# Substitutions in a minibinder against RuvC

The binder covered a surface of the crossover junction endodeoxyribonuclease RuvC formed mainly by two helices and their connecting glycine-rich loop, where basic side chains bordered nonpolar patches. All structures and binding outcomes described here were predicted computationally; none was measured.

Target sequence: MMNANRLPTRILGLDPGLRRTGWGVLAVEGSRMTHIAHGVITPDEKAEFADRLLHLFEGITAVIEQHRPDEAAVEEVFLNTNAQSTLKLGHARAAALIAPARAGLLVAEYSTRLVKKAVVGTGAADKAQIGFMIARLLPTAGKTTADCADALAVAITHANLRVANRRVA

Starting 75-residue binder: MTLHEQLARHLDEVIRDAQEDTRGNPELQAKVEVRKAAAERHLARDLTPEQIDEIAREMAQSFFQLWLEVLAARQ

Predicted structure:
């Protein structure tokens, strides 16, 4: 009653990977963040490459249908000379971008360093520091795997930049 | 390591990173020192787990807002 009459914004965070893609959904109302759900999509490594990409696309689509996010955020990849690993990650990332875009969501992208800075406060944060902060920021999330924690961190980054931009501007 | 000790170590690293990010900018360095003083006041108390969670959230938001000012100043 005393708060603003805005519905919470649901943010889907994605940590793409062909073998394991982490996802996390949270709700944002002002500066408050609440965990909704998280999980991992694991295409069969023995399936044909195109079928693995399709499985990833369909898995993310199902998450969107079930949890009805308003916005999506995906971690950027750093391109380097490790071409084969980079190419496979690029394909998984494409599926992770297309699924929310097809659903009509605005899709934001955030670098790994920005995500670490936004969640932990240092761009050099390790996995333990990310885990510590996820537990503080989203206490109802319970135990998370690294993939889920990274996906939730991407969602938190988007939530922070979205709110900060509106209030700072 | 206790939760209190984890928070203290975490905030110390965040403060050092902010001090490095604001090198050469006395106005922004002063804002880091205000935040450092607040962190030290929090850590000087006995804290419940709920208070640790609240402090972690508040300090993370505070340092992130300062970092946005650092980015704007680099423009």
């Amino acid at each position: 009653m005393m708060n603003a009459n805005r519905l919470p914004t649901r943010i889907l965070g994605l940590d793409p990977g062909l073998r394991r893609t982490g996802w996390g959904v949270l709700a944002v109302e002002g500066s408050r963040m609440t965990h909704i759900a998280h999980g991992v999509i694991t295409p069969d490594e023995k399936a044909e490459f195109a079928d693995r990409l399709l499985h990833l696309f369909e898995g993310i689509t199902a998450v969107i249908e079930q949890h009805r996010p308003d916005e999506a955020a995906v971690e950027e990849v750093f391109l380097n000379t490790n071409a084969q690993s980079t190419l496979k990650l690029g394909h998984a990332r494409a599926a992770a971008l297309i699924a929310p875009a097809r659903a009509g969501l605005l899709v934001a992208e955030y670098s790994t360093r920005l995500v670490k800075k936004a969640v932990v406060g240092t761009g050099a944060a390790d996995k333990a520091q990310i885990g510590f902060m996820i537990a503080r920021l989203l206490p109802t999330a319970g135990k998370t795997t690294a993939d889920c924690a990274d996906a939730l961190a991407v969602a938190i980054t988007h939530a922070n930049l979205r709110v900060a931009n509106r209030r700072v501007a | 390591m206790t939760l209190h000790e984890q928070l203290a170590r975490h905030l110390d690293e965040v403060i050092r990173d902010a001090q490095e990010d604001t090198r050469g900018n006395p106005e922004l360095q002063a804002k880091v020192e205000v935040r450092k003083a607040a962190a030290e006041r929090h850590l000087a108390r006995d804290l419940t787990p709920e208070q640790i969670d609240e402090i972690a959230r508040e300090m993370a938001q505070s340092f992130f807002q300062l970092w946005l000012e650092v980015l704007a100043a680099r423009q």

The binder's first and third helices faced the target. Each round was compared with the parent sequence, the best design up to that point.

## Round 1: L3A

Binder Leu3, in helix 1, grazed target Phe132 and Arg136. Truncation was predicted to be deleterious and was not kept. Alanine grazed only Arg136, though so marginal a loss explained little.

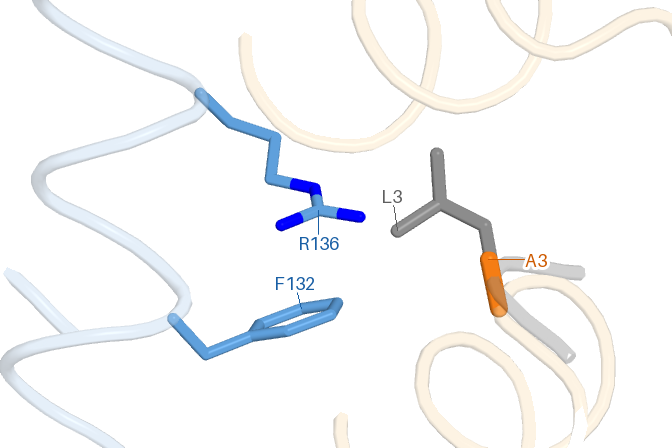
L3A beside target Phe132 and Arg136, with old side chains gray, new ones orange and target residues blue. Only one of the repeated predictions is pictured each time, with dashes for its possible hydrogen bonds; a bond that most other predictions lack is treated as absent in the text.

## Round 2: E33R + D53S + W67Y

Binder Glu33, in helix 2, had no steady target contact. In helix 3, Asp53 formed a salt bridge with target Arg136, and Trp67 lay against target Leu114 and Lys117.

The combination was predicted to be beneficial and became the parent sequence. Arg33 made no steady contact either, Ser53 rested on Arg136, and Tyr67 retained Lys117. Binder Asp17 gained a hydrogen bond to the target Gly123 backbone, which may have helped.

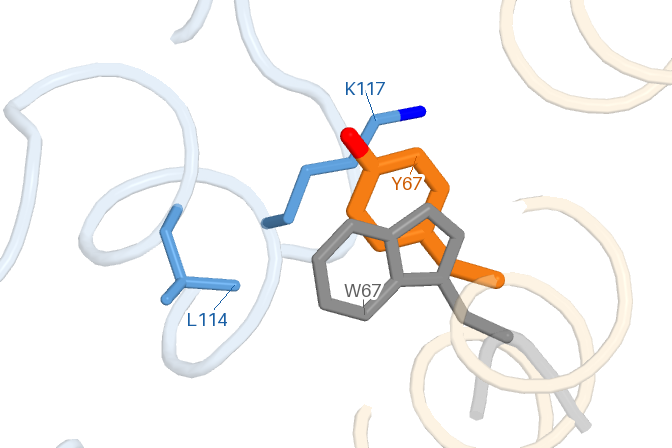
W67Y with target Leu114 and Lys117.

## Round 3: L3N + E13R + S53D

Binder Leu3 lay at the interface edge, Glu13 in helix 1 hydrogen-bonded to target Gln129, and Ser53 touched target Arg136.

A deleterious effect was predicted, and the parent sequence stayed. Asn3 hydrogen-bonded to Arg136, while Arg13 and Asp53 formed salt bridges with target Asp126 and Arg136, respectively. These gains left the result unexplained.

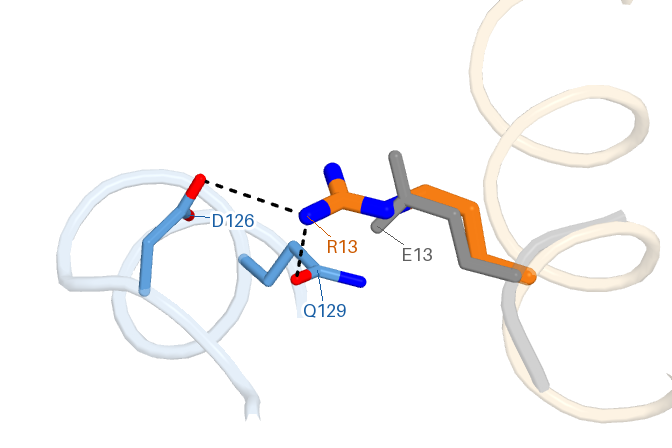
E13R with target Asp126 and Gln129.

## Round 4: L7M + E13Q + Y67R

Binder Leu7 brushed target Phe132, Glu13 bonded to target Gln129, and Tyr67 leaned on target Lys117.

This set was predicted to be strongly deleterious and was discarded. No reliable binding mode emerged. Arginine beside Lys117 may have introduced repulsion, but its effect was not isolated.

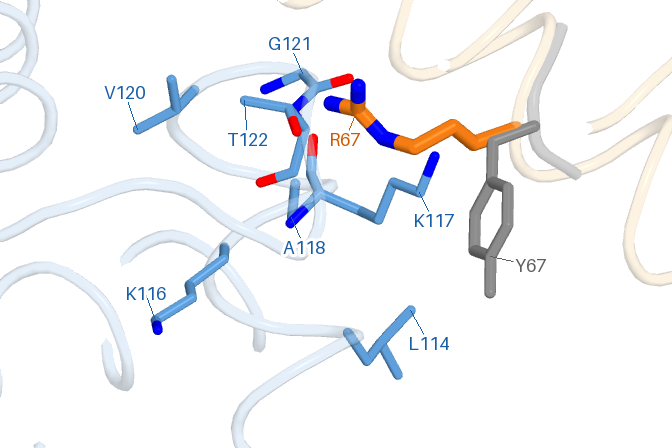
Y67R, overlaid on the parent pose, near target Leu114, Lys117 and Ala118.

## Round 5: V14I + D21A + A56L

In binder helix 1, Val14 touched target Gly121 and Asp21 paired with target Lys117. Ala56, in helix 3, sat against target Met133.

The variant was dropped, its substitutions predicted to be highly deleterious. It could not be placed confidently, perhaps owing to the lost charge or to crowding by larger side chains.

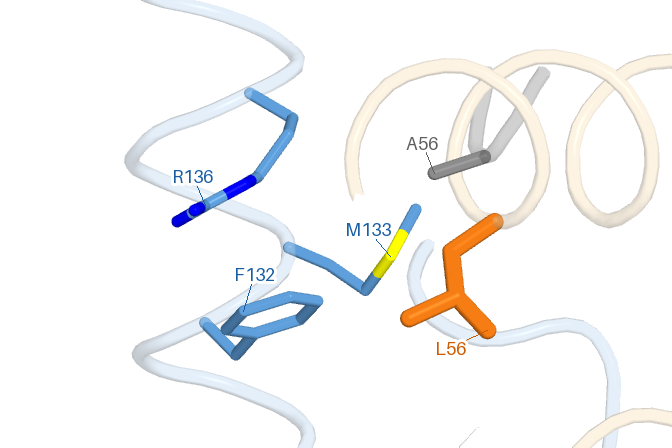
A56L near target Phe132, Met133 and Arg136.

## Round 6: H10L + E13T + F64Y

Binder His10 contacted target Val120 and Met133 and hydrogen-bonded to the Val120 backbone. Glu13 bonded to target Gln129, and Phe64, in helix 3, covered target Leu114, Lys117, Ala118 and Leu161.

Together these were predicted to be strongly beneficial and were carried forward. Leu10 nestled among Val120, Phe132 and Met133. Thr13 kept the Gln129 bond and added target Thr122 and Ala124, while Tyr64 lost only Leu114. Binder Arg9 gained a salt bridge to target Asp126. A better nonpolar match and closer loop packing plausibly contributed, although no substitution could be credited alone.

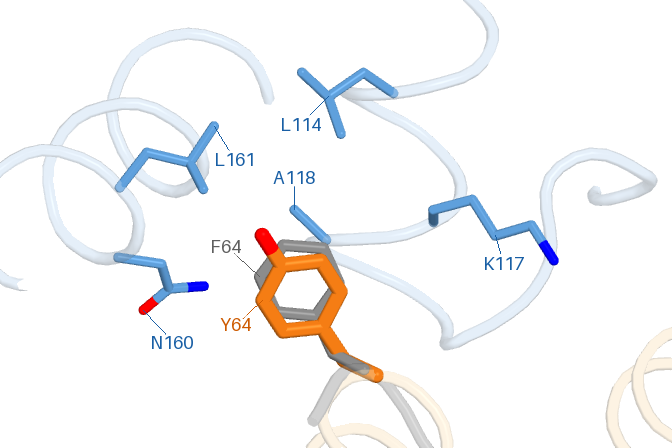
F64Y among target Leu114, Lys117, Ala118 and Leu161.

## Round 7: Q6N + D17Q + R57I

Binder Gln6 rested on target Phe132. Asp17 paired with target Lys117 and hydrogen-bonded to loop residues Thr122 and Gly123. Arg57 touched target Arg136 and Leu137, bonding to the Arg136 backbone.

The predicted effect was severely deleterious, so none was retained. The binder relocated, with Asn6 on target Phe49 and Ala50, Gln17 on target Arg102, and Ile57 grazing target Leu79 and Arg93. Polar anchors on both helices had probably been lost.

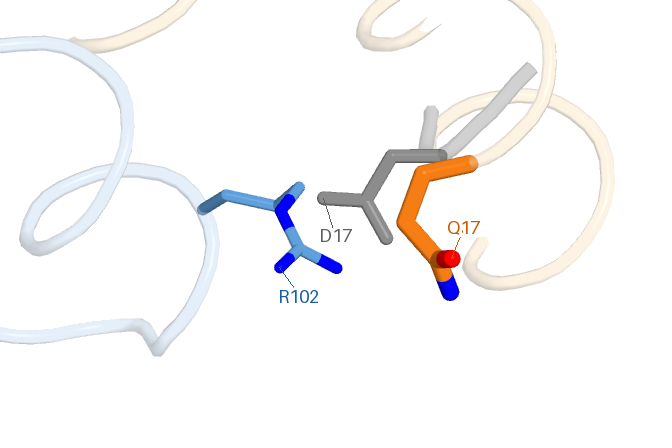
D17Q with target Arg102, the parent binder overlaid on the variant's pose.

## Round 8: L3F + L7H + D17N

Binder Leu3 and, more lightly, Leu7 touched target Phe132, while Asp17 linked target Lys117 to the loop.

These substitutions were predicted to be strongly deleterious and were rejected. The modelled placement was unreliable. Asparagine resembles aspartate in shape but cannot form its salt bridge, which was one possible cause.

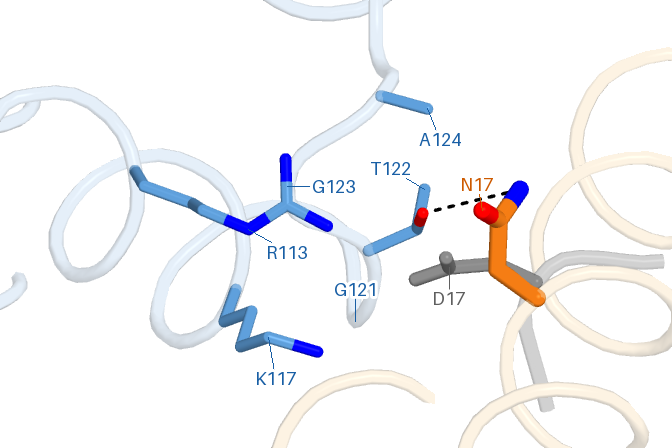
D17N near target Lys117, Thr122 and Gly123.

## Round 9: V14Q

Binder Val14 lay against target Val120, Gly121 and Thr122. Glutamine was predicted to be beneficial and entered the parent sequence.

Gln14 kept Thr122 and hydrogen-bonded to the Val120 backbone, which valine's side chain cannot do. That bond apparently outweighed binder Leu10's lost contacts with Val120 and Met133. Binder Phe63 also settled on Gly121.

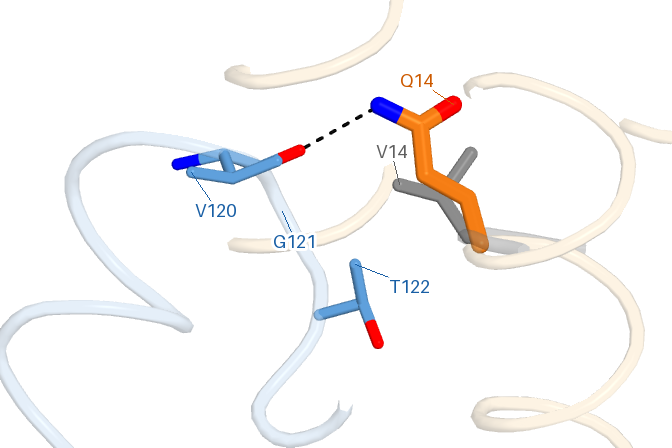
V14Q beside target Val120, Gly121 and Thr122.

## Round 10: L7T + L10F + D21L

Binder Leu10 contacted target Phe132, Leu7 skimmed it, and Asp21 paired with target Arg113 and Lys117.

Predicted to be highly deleterious, the set was abandoned. No dependable complex formed in the model, possibly because phenylalanine was too bulky or leucine left the basic pair uncompensated.

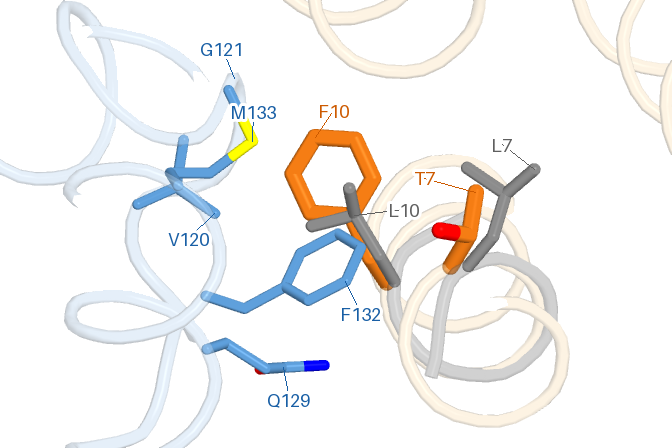
L10F and L7T, overlaid on the parent pose, near target Val120, Phe132 and Met133.

## Round 11: R9K + Q14T + A60T

Binder Arg9 engaged target Asp126 and Gln129, Gln14 bonded to the target Val120 backbone, and Ala60 touched Val120.

The parent sequence remained, as the combination was predicted to be deleterious. Lys9 only brushed Gln129, and Thr60 added target Met133. Thr14 touched target Gly121 and Thr122 without the backbone bond, probably being too short to reach.

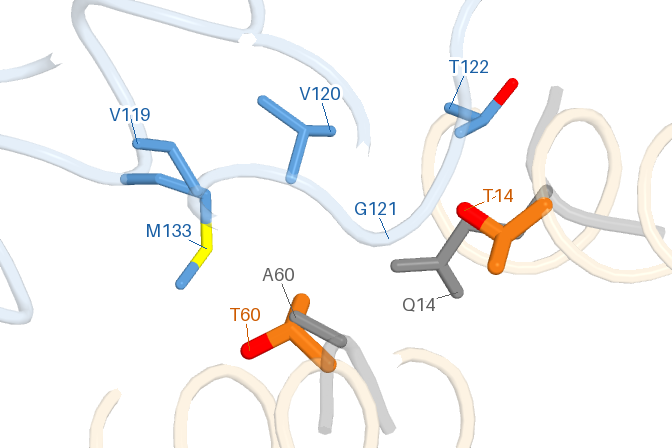
A60T and Q14T with target Val120, Gly121, Thr122 and Met133.

## Round 12: T13L + D17W + F63T

Binder Thr13 touched target Thr122 and Ala124 and bonded to Gln129. Asp17 held target Lys117 and the loop, and Phe63 covered target Gly121.

A strongly deleterious effect was predicted, and the variant was set aside. Leu13 and Trp17 still touched the loop, and Thr63 kept Gly121, but nonpolar contact seemingly could not replace the hydrogen bonds and salt bridge.

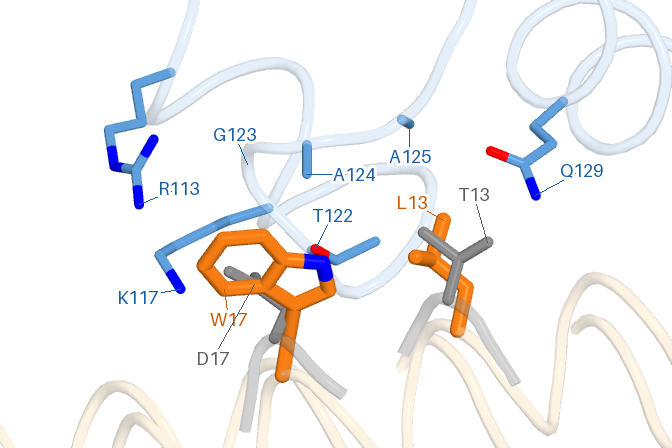
D17W and T13L near target Lys117, Thr122, Ala124 and Gln129.

## Round 13: L3N + R9E + T13S

Binder Leu3 skimmed target Phe132 and Arg136, Arg9 paired with target Asp126, and Thr13 spanned the loop and target Gln129.

The net change was predicted to be neutral and was not adopted. Asn3 kept the light contacts, Glu9 lost the salt bridge, and Ser13 hydrogen-bonded to target Thr122. Either the bridge mattered little or serine compensated.

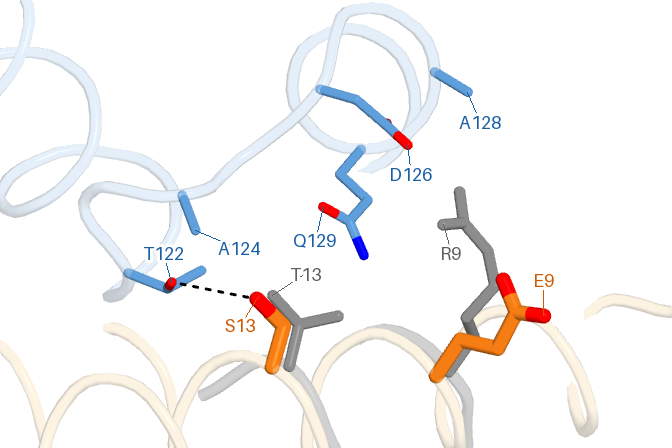
T13S and R9E near target Thr122, Asp126 and Gln129.

## Round 14: L3D + Q14V + A56S

Binder Leu3 was peripheral, Gln14 bonded to the target Val120 backbone, and Ala56 touched target Met133 and Arg136.

The trio was predicted to be severely deleterious and went no further. Asp3 gained a salt bridge to Arg136, but Ser56 lost its contact there and binder Ser53 its hydrogen bond. Val14 forfeited the backbone bond, a likely contributor given round 9.

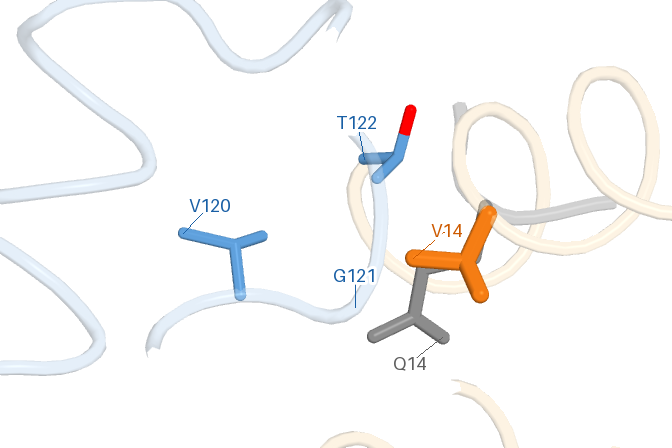
Q14V beside target Val120, Gly121 and Thr122.

## Round 15: R9S + A56Q + A60M

Binder Arg9 engaged target Asp126 and Gln129, Ala56 faced target Met133 and Arg136, and Ala60 faced target Val120.

These too were predicted to be strongly deleterious and were discarded. No credible pose was found, perhaps because longer side chains at the alanine positions held helix 3 off the target.

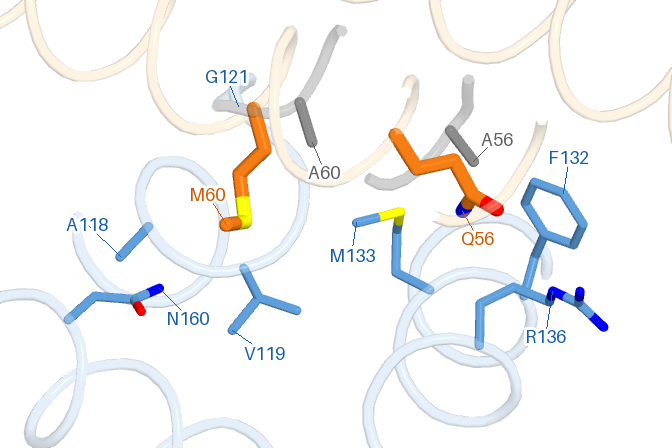
A60M and A56Q near target Val119, Met133 and Arg136.

## Round 16: Q6M + Q14D + Y67W

Binder Gln6 lay on target Phe132, Gln14 bonded to the target Val120 backbone, and Tyr67 touched target Lys117.

The prediction was highly deleterious, leaving the parent sequence in place. Met6 kept Phe132 and Trp67 added target Leu114, but Asp14 touched only target Gly121. A carboxylate cannot donate a hydrogen bond to a backbone carbonyl, which may explain part of the loss.

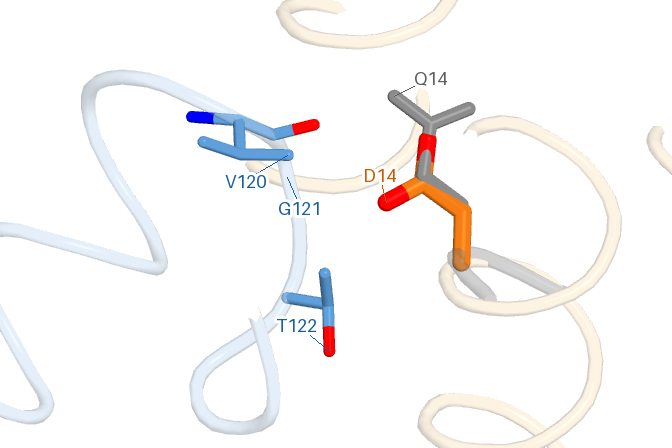
Q14D beside target Val120, Gly121 and Thr122.

## Round 17: R23A + F63G + Y64F

Binder Arg23, in a loop, had no steady target contact. Phe63 covered target Gly121, and Tyr64 touched target Lys117 and Ala118.

The substitutions were predicted to be neutral overall and were not kept. Ala23 remained out of contact, Gly63 scarcely reached Gly121, and Phe64 added target Leu114 and Leu161, possibly offsetting the lost ring.

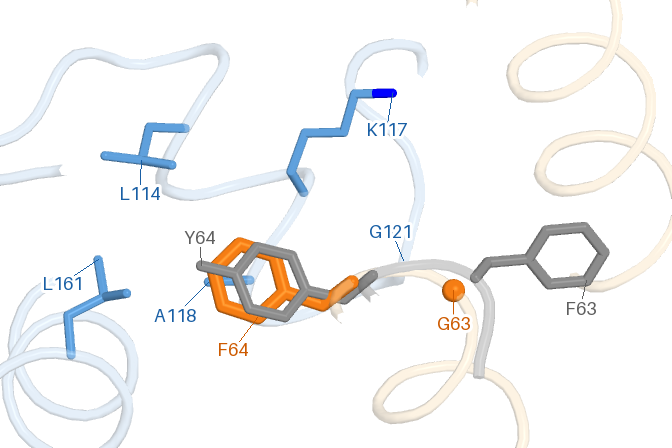
Y64F and F63G with target Leu114, Lys117, Gly121 and Leu161.

## Final design and the target's preferences

The best design came from round 9 and carried H10L + E13T + V14Q + E33R + D53S + F64Y + W67Y. Its interface was confidently modelled, and it was predicted to be far better than the start.

Final sequence: MTLHEQLARLLDTQIRDAQEDTRGNPELQAKVRVRKAAAERHLARDLTPEQISEIAREMAQSFYQLYLEVLAARQ

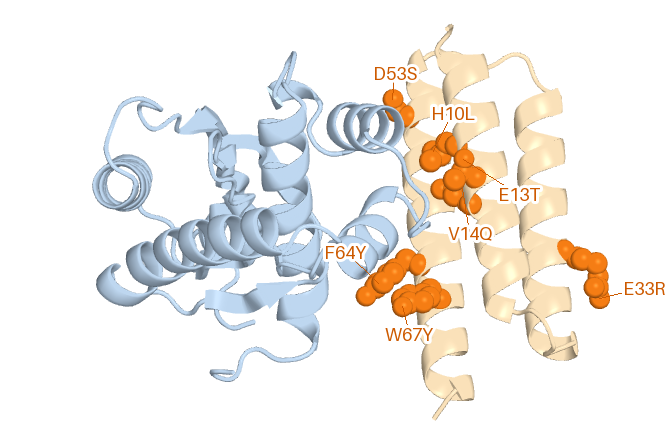
The final complex, with the target pale blue, the binder pale orange and substituted side chains as orange spheres.

On binder helix 1, the predictions favored aspartates at 17 and 21 facing target Lys117, with Asp17 also bonding to the loop and Asp21 reaching Arg113. They favored glutamine at 14 for the target Val120 backbone, a small hydroxyl side chain at 13, and leucine at 10 against target Phe132.

On helix 3, they favored alanines at 56 and 60 against target Met133 and Val120, Ser53 and Arg57 beside target Arg136, and aromatic rings at 64 and 67 over Lys117. Arg9 and Phe63 appeared replaceable in some combinations.

Variants that removed either aspartate, replaced Leu7 or Gln14, enlarged either alanine, or added acidic partners for Arg136 were all predicted to fare worse. Because those substitutions came in groups, the case against each remained an inference.